# Shaping a minibinder against a RES domain-containing protein

The target was a RES domain-containing protein from Pseudomonadota, possibly one domain of it: MAYRIADARHALMDGYGALMFGGRWNSPGFEVIYASLSYSCAMLEVLAHIGRQGIIPKNHRYIKISIPQSLKIESFAKQNKHWNSPDTIASRAYGDKWIKEERTVALIVPSVVATEDKDIVINPKHPDYRKIKASPPQDIIWNERLFT

The starting design was a minibinder of 93 residues: QLTPLGLSDAEVRKALRVAKRVKRRLRRAGGKAMTLSANVPLRSELDGEERLYKIQMVRNQRDPKKIAGALINERGFIVAYLKDDELVFAKPV

Here is the predicted structure of the unmutated complex.
């Protein structure tokens, strides 16, 4: 089970943000969907993204993403010590190649925000994407102390 | 008629003119650029406030003939997609 938190004014199973801005594991120009393998890590990813704004993200919702265990999912091995670089050059080079080669429907990657946790990158153009299911958007309860 | 952001038809056409210019520039750049953007001030009739938006165009790396576009607000969030030379705005949750 993976968790994705994003602005629900748009479809949550949507790679348009990664297409427009890129992410750690993709250059701009690729539609991919970012999620986390834990709800708490997904929340931390959002908090790290909004930074100093201190604003409760009122339009954000979460979805649960089911990936059948029968699917083989590539995991990134931390052999490239630059994967966590702020410039994202090495991680994007890896992710872009994984996307272009259509190796697996998803890629399990380490989180730079919560280093003992994992994120997952989903390629919606992979043939196995049709086997992935997502819940409806669900409300997030934010503790106000997170925004003081 | 107003969009969810309170933009008049005239403001939408202003944004689309900027979008066409940025898209043309990105096409001319070819492989030299994957993204281009430009600022566009737009006024909301809901509160009368002018806000600085960004039109951003990105070359699709799976299909380089395709260019995707978005209208981005001052906080960096996508508030509309560019589809078929039209702005498709986000709906309230």
């Amino acid at each position: 089970m993976a968790y994705r938190i994003a602005d629900a004014r748009h479809a949550l199973m949507d790679g348009y943000g990664a297409l427009m801005f890129g992410g750690r594991w993709n250059s701009p120009g690729f539609e991919v969907i970012y999620a986390s393998l834990s709800y708490s890590c997904a929340m931390l990813e959002v908090l790290a993204h909004i930074g100093r704004q201190g604003i409760i993200p009122k339009n954000h919702r979460y979805i649960k993403i089911s990936i059948p265990q029968s699917l083989k999912i590539e995991s990134f091995a931390k052999q490239n010590k630059h994967w966590n670089s702020p410039d994202t050059i090495a991680s994007r080079a890896y992710g872009d190649k994984w996307i272009k080669e259509e190796r697996t429907v998803a890629l399990i990657v380490p989180s730079v925000v919560a280093t003992e946790d994992k994120d997952i990158v989903i390629n919606p153009k992979h043939p196995d994407y049709r086997k992935i299911k997502a819940s409806p958007p669900q409300d997030i309860i934010w503790n106000e102390r997170l925004f003081t | 008629q107003l969009t969810p952001l309170g933009l008049s038809d005239a403001e939408v056409r202003k944004a689309l003119r900027v979008a066409k210019r940025v898209k043309r520039r990105l096409r001319r750049a070819g492989g030299k650029a994957m993204t281009l953007s430009a600022n566009v001030p737009l006024r909301s009739e809901l509160d009368g406030e002018e806000r600085l938006y960004k039109i951003q165009m990105v070359r699709n790396q799976r299909d380089p003939k395709k260019i995707a576009g978005a209208l981005i607000n001052e906080r960096g969030f996508i508030v509309a997609y560019l589809k078929d030379d039209e702005l498709v705005f986000a709906k309230p949750v």

The site centred on a helical patch of the target, where Y16, L19, M20 and F21 offered a largely hydrophobic surface to the binder's strands. Target loops flanked it, with A8, R9 and H10 in one region and P28 to E31, N123 and K125 in another. All structures and binding effects were predictions from evaluating modelled interfaces, and none was measured.

Each variant was built from the best design so far, called the current lead, and compared with it. Mutations were always in the binder.

## The C-terminal tail and the second strand

The first mutation, V93→I, enlarged the terminal residue, which rested against target A8 and R9. The predicted outcome, with the starting design as the point of comparison, was a wash, and valine stayed. Isoleucine also reached target N59, while binder R62 traded hydrogen bonds to target E31 and N123 for a salt bridge with target E102. These changes may have offset one another.

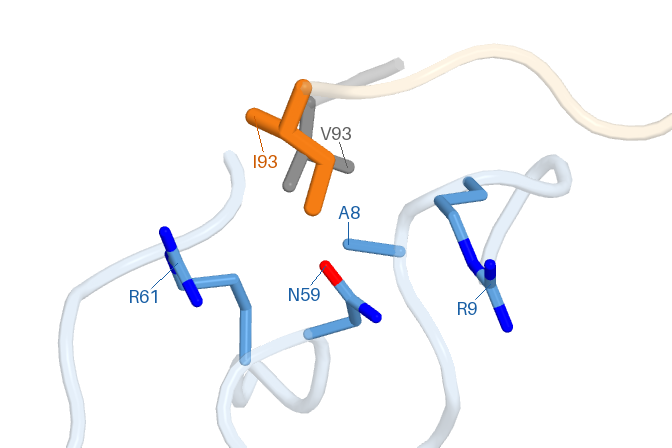
V93→I is shown with the old side chain in gray, the new one in orange, and target A8, R9, N59 and R61 in blue. These views use one predicted model apiece and draw its polar contacts as dashes; the text goes by what most predictions agree on, which may be fewer bonds.

E49→K and Q56→L came together. E49 had no lasting contact with the target, whereas Q56 lay against target M20 and hydrogen-bonded to its backbone. Built from the starting design, this variant was predicted to be the stronger binder and became the current lead. L56 gave up the hydrogen bond but touched both M20 and F21 of the target, and K49 remained uninvolved. A hydrophobic side chain probably suited this patch better, although neither mutation was tested alone.

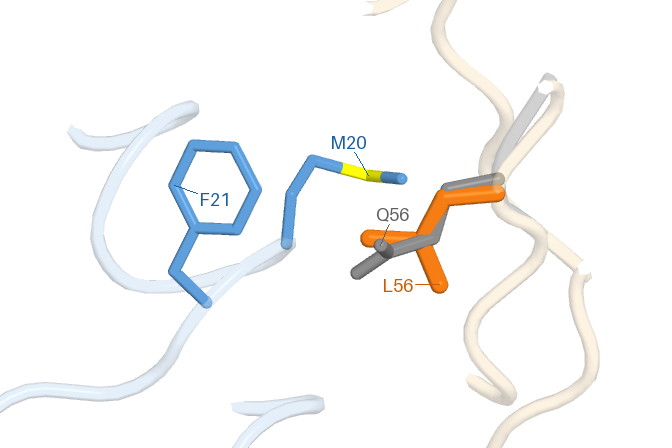
Q56→L is shown beside target M20 and F21.

A90→Q and K91→W altered the tail, where A90 sat against target R9 and K91 only grazed it. They yielded a binder expected to grip far less firmly than the current lead, and were dropped. The variant could not be placed reliably on the target, so its contacts were unknown. Crowding by the larger side chains was one possible cause.

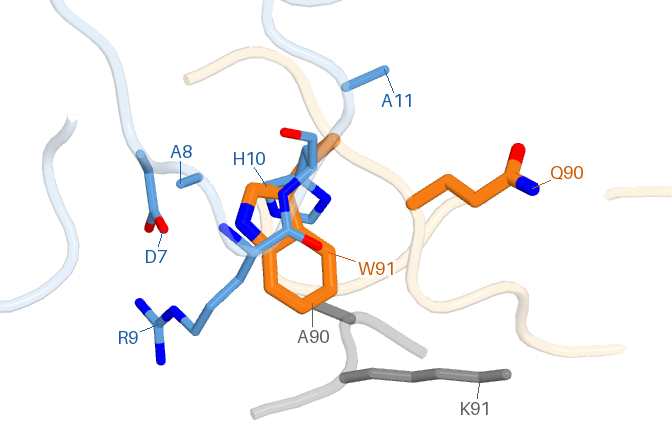
A90→Q and K91→W are overlaid on the earlier design's pose, near target D7, A8, R9, H10 and A11.

## The flanking loops and the face of the sheet

Q61→K was paired with V93→L. Q61 contacted target G29 and F30 and hydrogen-bonded to the target backbone at P28 and G29; V93, in this lead, touched target A8, R9 and N59. The computed binding call was essentially unchanged, and the lead stood. K61 lost the bond to P28 but kept the backbone-to-backbone bond with G29, and L93 kept valine's partners. The P28 bond therefore seemed dispensable.

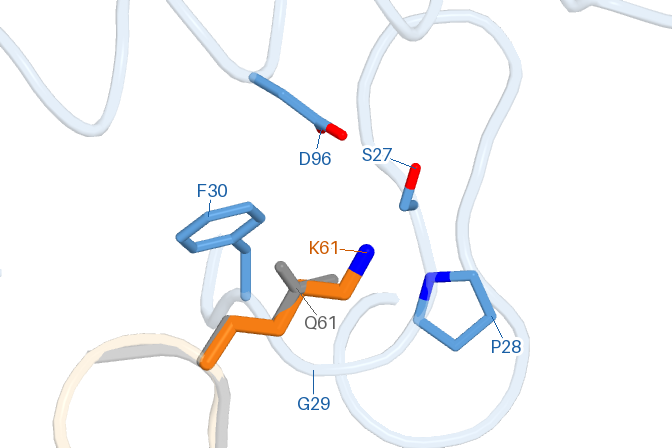
Q61→K is shown with target S27, P28, G29, F30 and D96.

A68→L and Y81→H changed the third and fourth strands. A68 lay against target Y16 and L19, while Y81 touched target H10 and Y16 and hydrogen-bonded to H10. Under these mutations, predicted binding was worse, and neither was kept. H81 added a hydrogen bond to target Y16, and binder V58 and I78 gained contacts, but binder A70 lost touch with target M20. The bulkier leucine may have shifted the sheet, though the histidine could also have been responsible.

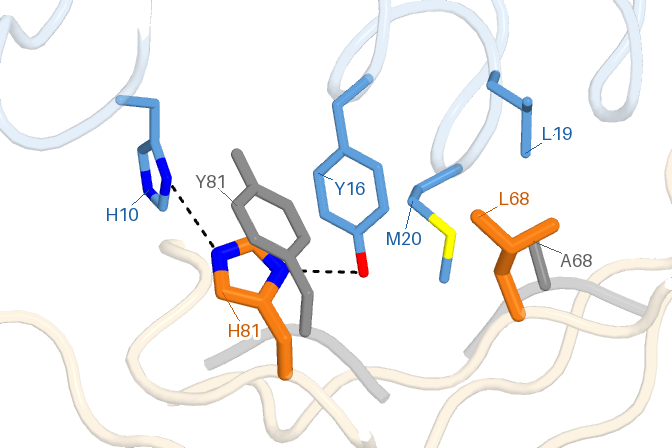
A68→L and Y81→H are shown with target H10, Y16, L19 and M20.

T35→K and R75→E changed residues that only brushed target P28 and I55, respectively. Modelled binding held, and the lead was retained. K35 stayed at the fringe of P28 and E75 found no stable partner, so the new charges probably lay too far out to matter.

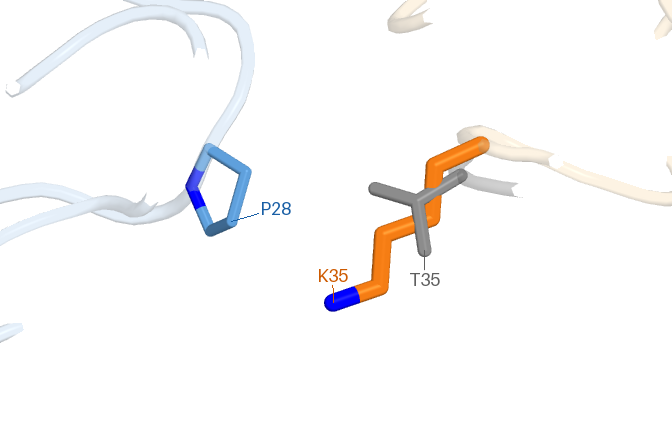
T35→K is shown near target P28.

R59→V removed a charge from a residue that skimmed target G29. Against the current lead, the predicted outcome was neither a gain nor a loss, and arginine stayed. Valine made equally faint contact, suggesting that this side chain contributed little.

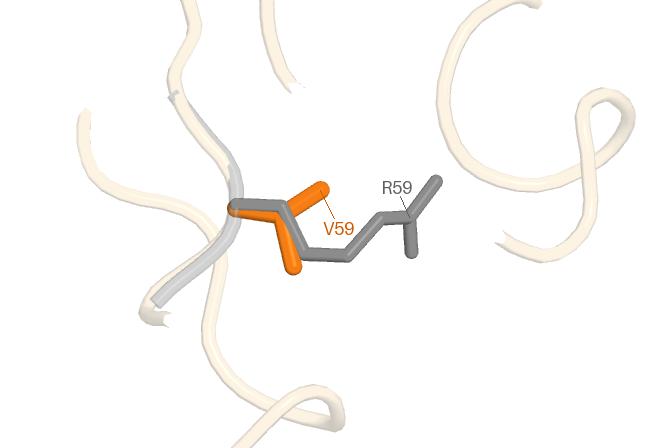
R59→V is shown with no target residue near enough to be drawn.

## Around target R9, H10 and M20

A90→I and K91→D replaced the alanine resting on target R9 and the lysine just within its reach. Made from the current lead, this variant was computed to be much the weaker binder and was discarded. I90 still touched R9 and D91 hardly did, but binder V93 lost its contacts with target A8, R9 and N59. Either the branched isoleucine or the charge reversal may have displaced the tail. Placing an acid near an arginine did not guarantee a salt bridge.

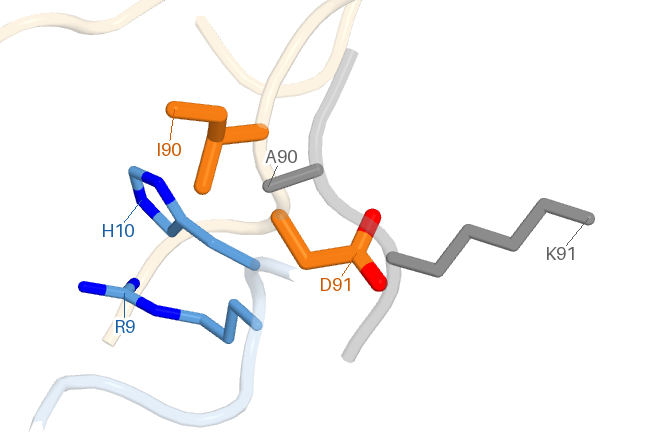
A90→I and K91→D are shown beside target R9 and H10.

K65→S accompanied Y81→R. K65 had no persistent target contact, while Y81 lay against target H10 and Y16, hydrogen-bonding to the former. The pair yielded a binder predicted to grip more firmly, and both mutations entered the current lead. R81 preserved the tyrosine's contacts and added a salt bridge to target D14, although binder A68 slipped off target Y16. Arginine is long enough to lie along an aromatic ring while reaching an acid. With S65 still out of contact, this was the likelier explanation, though it was not isolated.

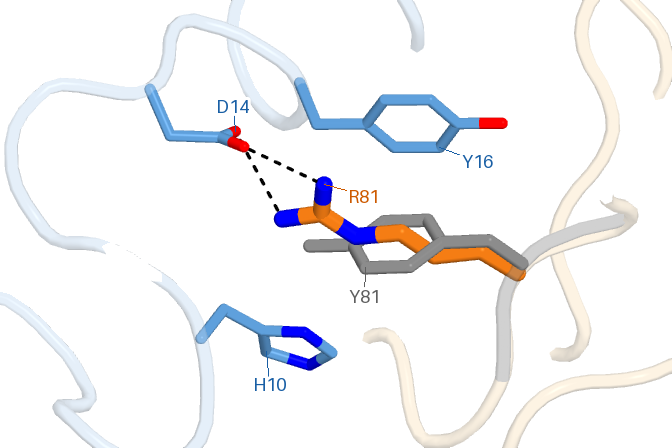
Y81→R is shown with target H10, D14 and Y16.

V58→A trimmed a side chain that bridged target M20 and P28. The computed call was weakened binding relative to the current lead, so valine remained. Alanine reached only M20. New contacts elsewhere, including a hydrogen bond from binder R75 to target Q53, did not compensate. Valine's methyl groups probably filled useful space between the target's helix and loop.

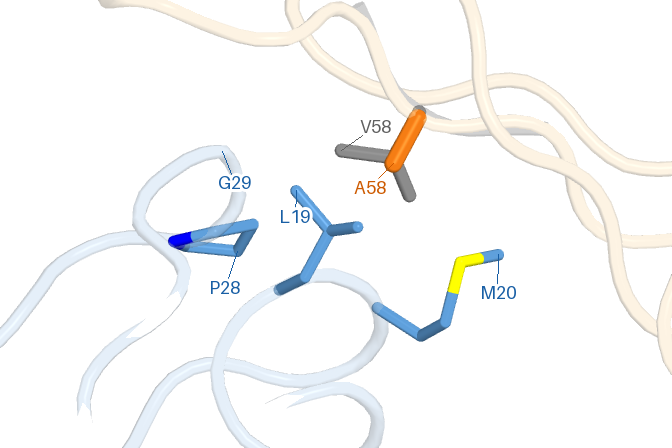
V58→A is shown with target L19, M20, P28 and G29.

F77→E replaced a loop phenylalanine that made only glancing contact with target H49. Under this mutation, predicted binding was better, and the variant became the current lead. E77 formed a salt bridge with target R9, and neighbouring I78 gained packing and a backbone hydrogen bond with target H10. Binder A68 regained target Y16, while binder R81 stopped packing against H10. The gain belonged to this single mutation, plausibly because the charge pair drew the loop onto the target.

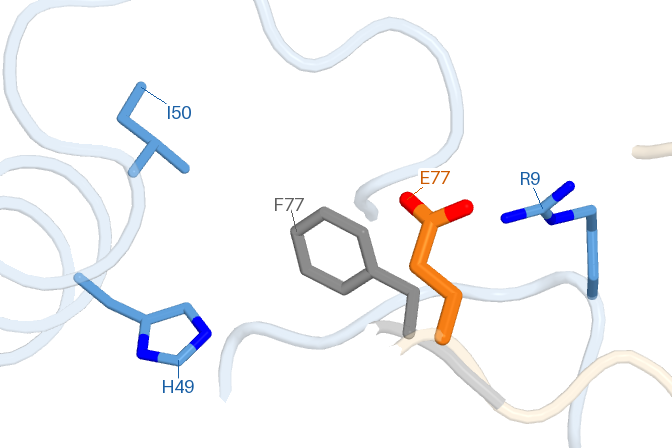
F77→E is shown with target R9, H49 and I50.

## The third strand and the binder's loops

R62→I was combined with A70→E. R62 lay along target F30 and K125 and hydrogen-bonded to target N123, while A70 sat against target M20. Predicted binding worsened sharply, and the pair was rejected. No dependable bound arrangement emerged. A charge pressed against methionine could have been costly, as could the loss of arginine's reach and hydrogen bond.

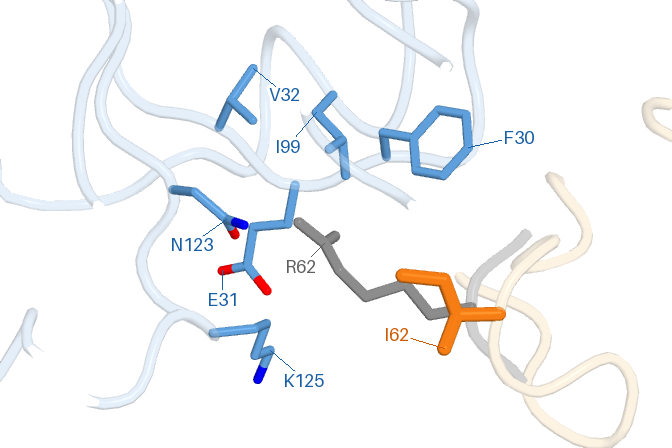
R62→I is overlaid on the earlier design's pose, with target F30, E31, V32, I99, N123 and K125.

A70→L and A90→S changed the alanines touching target M20 and R9, respectively. The computed outcome, compared with the current lead, was a large loss, and both alanines stayed. Again the modelled complex was too uncertain to interpret. Leucine may have been too large for its space, but a penalty from the polar serine could not be excluded.

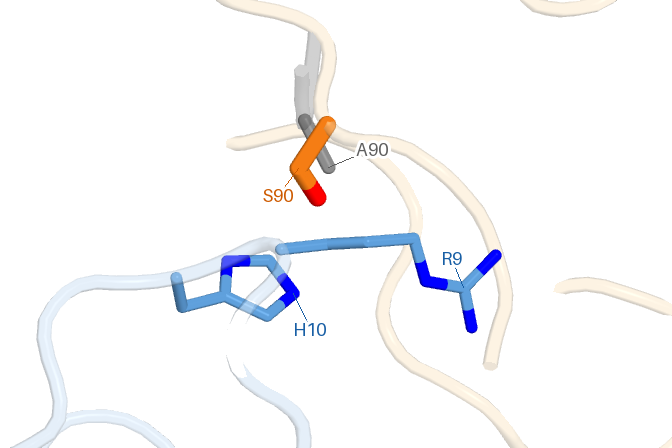
A90→S is overlaid on the earlier design's pose, beside target R9 and H10.

R62→L and A70→L replaced the arginine contacting target F30, N123 and K125 and the alanine on target M20. Built from the current lead, the variant was predicted to bind far more weakly and was set aside. L62 retained only F30. L70 touched target Y16, M20 and F21, but binder I78 lost its contact with M20, suggesting that the added bulk disturbed the surrounding fit. Every variant that enlarged A70 fared much worse, although each carried a second mutation.

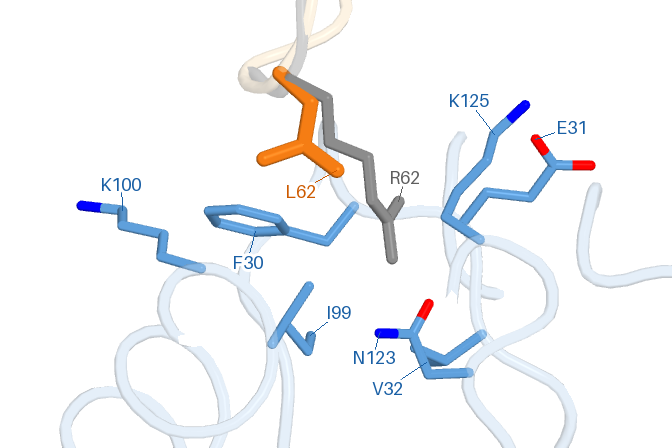
R62→L is shown with target F30, E31, V32, I99, K100, N123 and K125.

## The rim and the backbone beside target Y16

K91→Y and V93→L changed the tail, where K91 grazed target R9 and V93 touched target A8, R9 and N59. They yielded a binder expected to grip about as firmly as the current lead, and were not adopted. Y91 remained marginal, while L93 extended to target R61 without evident benefit. Since a large aromatic was tolerated at position 91, the earlier tail losses may have owed more to replacing A90.

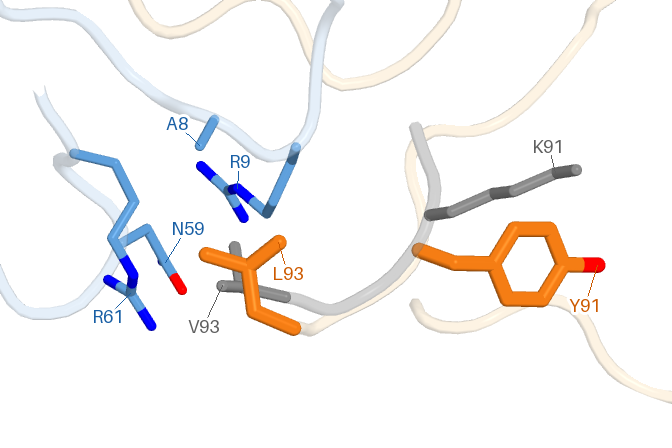
K91→Y and V93→L are shown with target A8, R9, N59 and R61.

R59→E reversed the charge of the residue skimming target G29. The predicted binding call was about unchanged, and the lead stood. E59 stayed peripheral, and binder Q61 lost its hydrogen bond to the backbone of target P28. This again suggested that neither side chain 59 nor that bond mattered much.

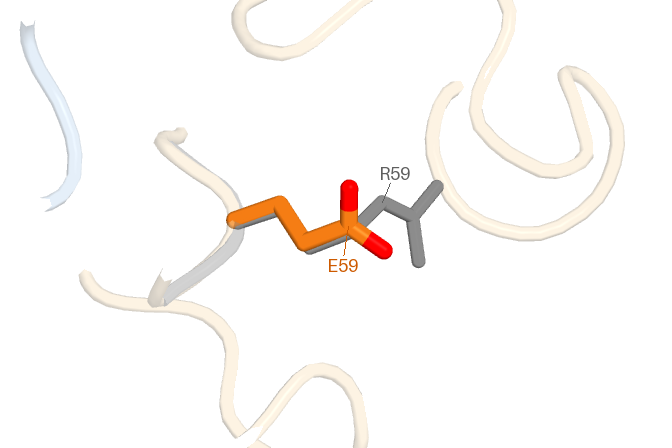
R59→E is shown with no target residue close enough to appear.

G69→A came with P92→G. G69 made a backbone hydrogen bond to target Y16, and P92 scarcely reached target R9. Under these mutations, modelled binding was worse, and neither was carried forward. The hydrogen bond and the faint contact both persisted, so the contacts did not explain the loss. Crowding by the new methyl group or a more flexible tail might have contributed.

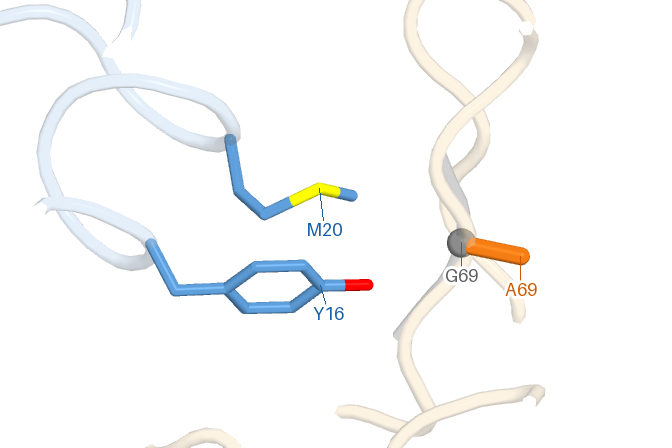
G69→A is shown beside target Y16 and M20.

## The whole interface

The best design overall carried E49→K, Q56→L, K65→S, F77→E and Y81→R. It was predicted to bind far better than the starting design, and its interface was modelled with confidence.

Its sequence was: QLTPLGLSDAEVRKALRVAKRVKRRLRRAGGKAMTLSANVPLRSELDGKERLYKILMVRNQRDPSKIAGALINERGEIVARLKDDELVFAKPV

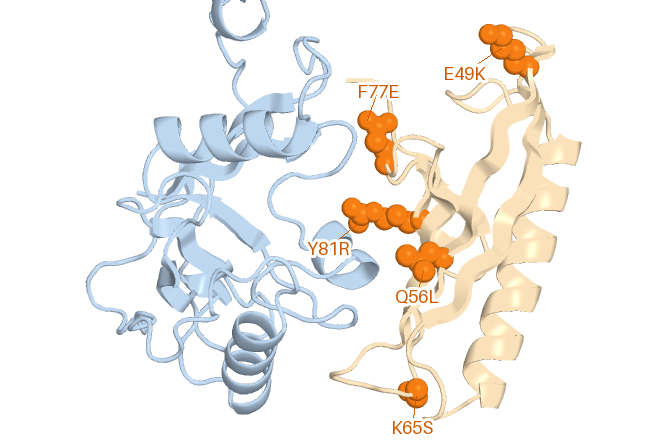
The final complex is shown with the target in pale blue, the binder in pale orange, and side chains that differ from the start as orange spheres.

The predictions favored a closely fitted hydrophobic centre over target M20 and F21, formed by binder L56, V58, A70, I72 and I78, with valine at 58 large enough to reach target P28 as well. Beside that centre they favored complementary charges: an acid at binder position 77 for target R9 and, on the evidence of a paired mutation, arginine at 81 for target D14. Binder Q61 and R62 covered the target loop around F30, and valine, isoleucine or leucine served at binder position 93.

The predictions argued against shrinking binder V58 and, less certainly because the mutations came in pairs, against replacing the small residues A68, G69, A70 and A90 or giving up R62 or P92. Charge changes at peripheral binder positions 35, 59 and 75 made little difference. Extra contacts alone were no guide: the favored designs kept small residues where the surfaces met closely and placed charges where they could reach a partner.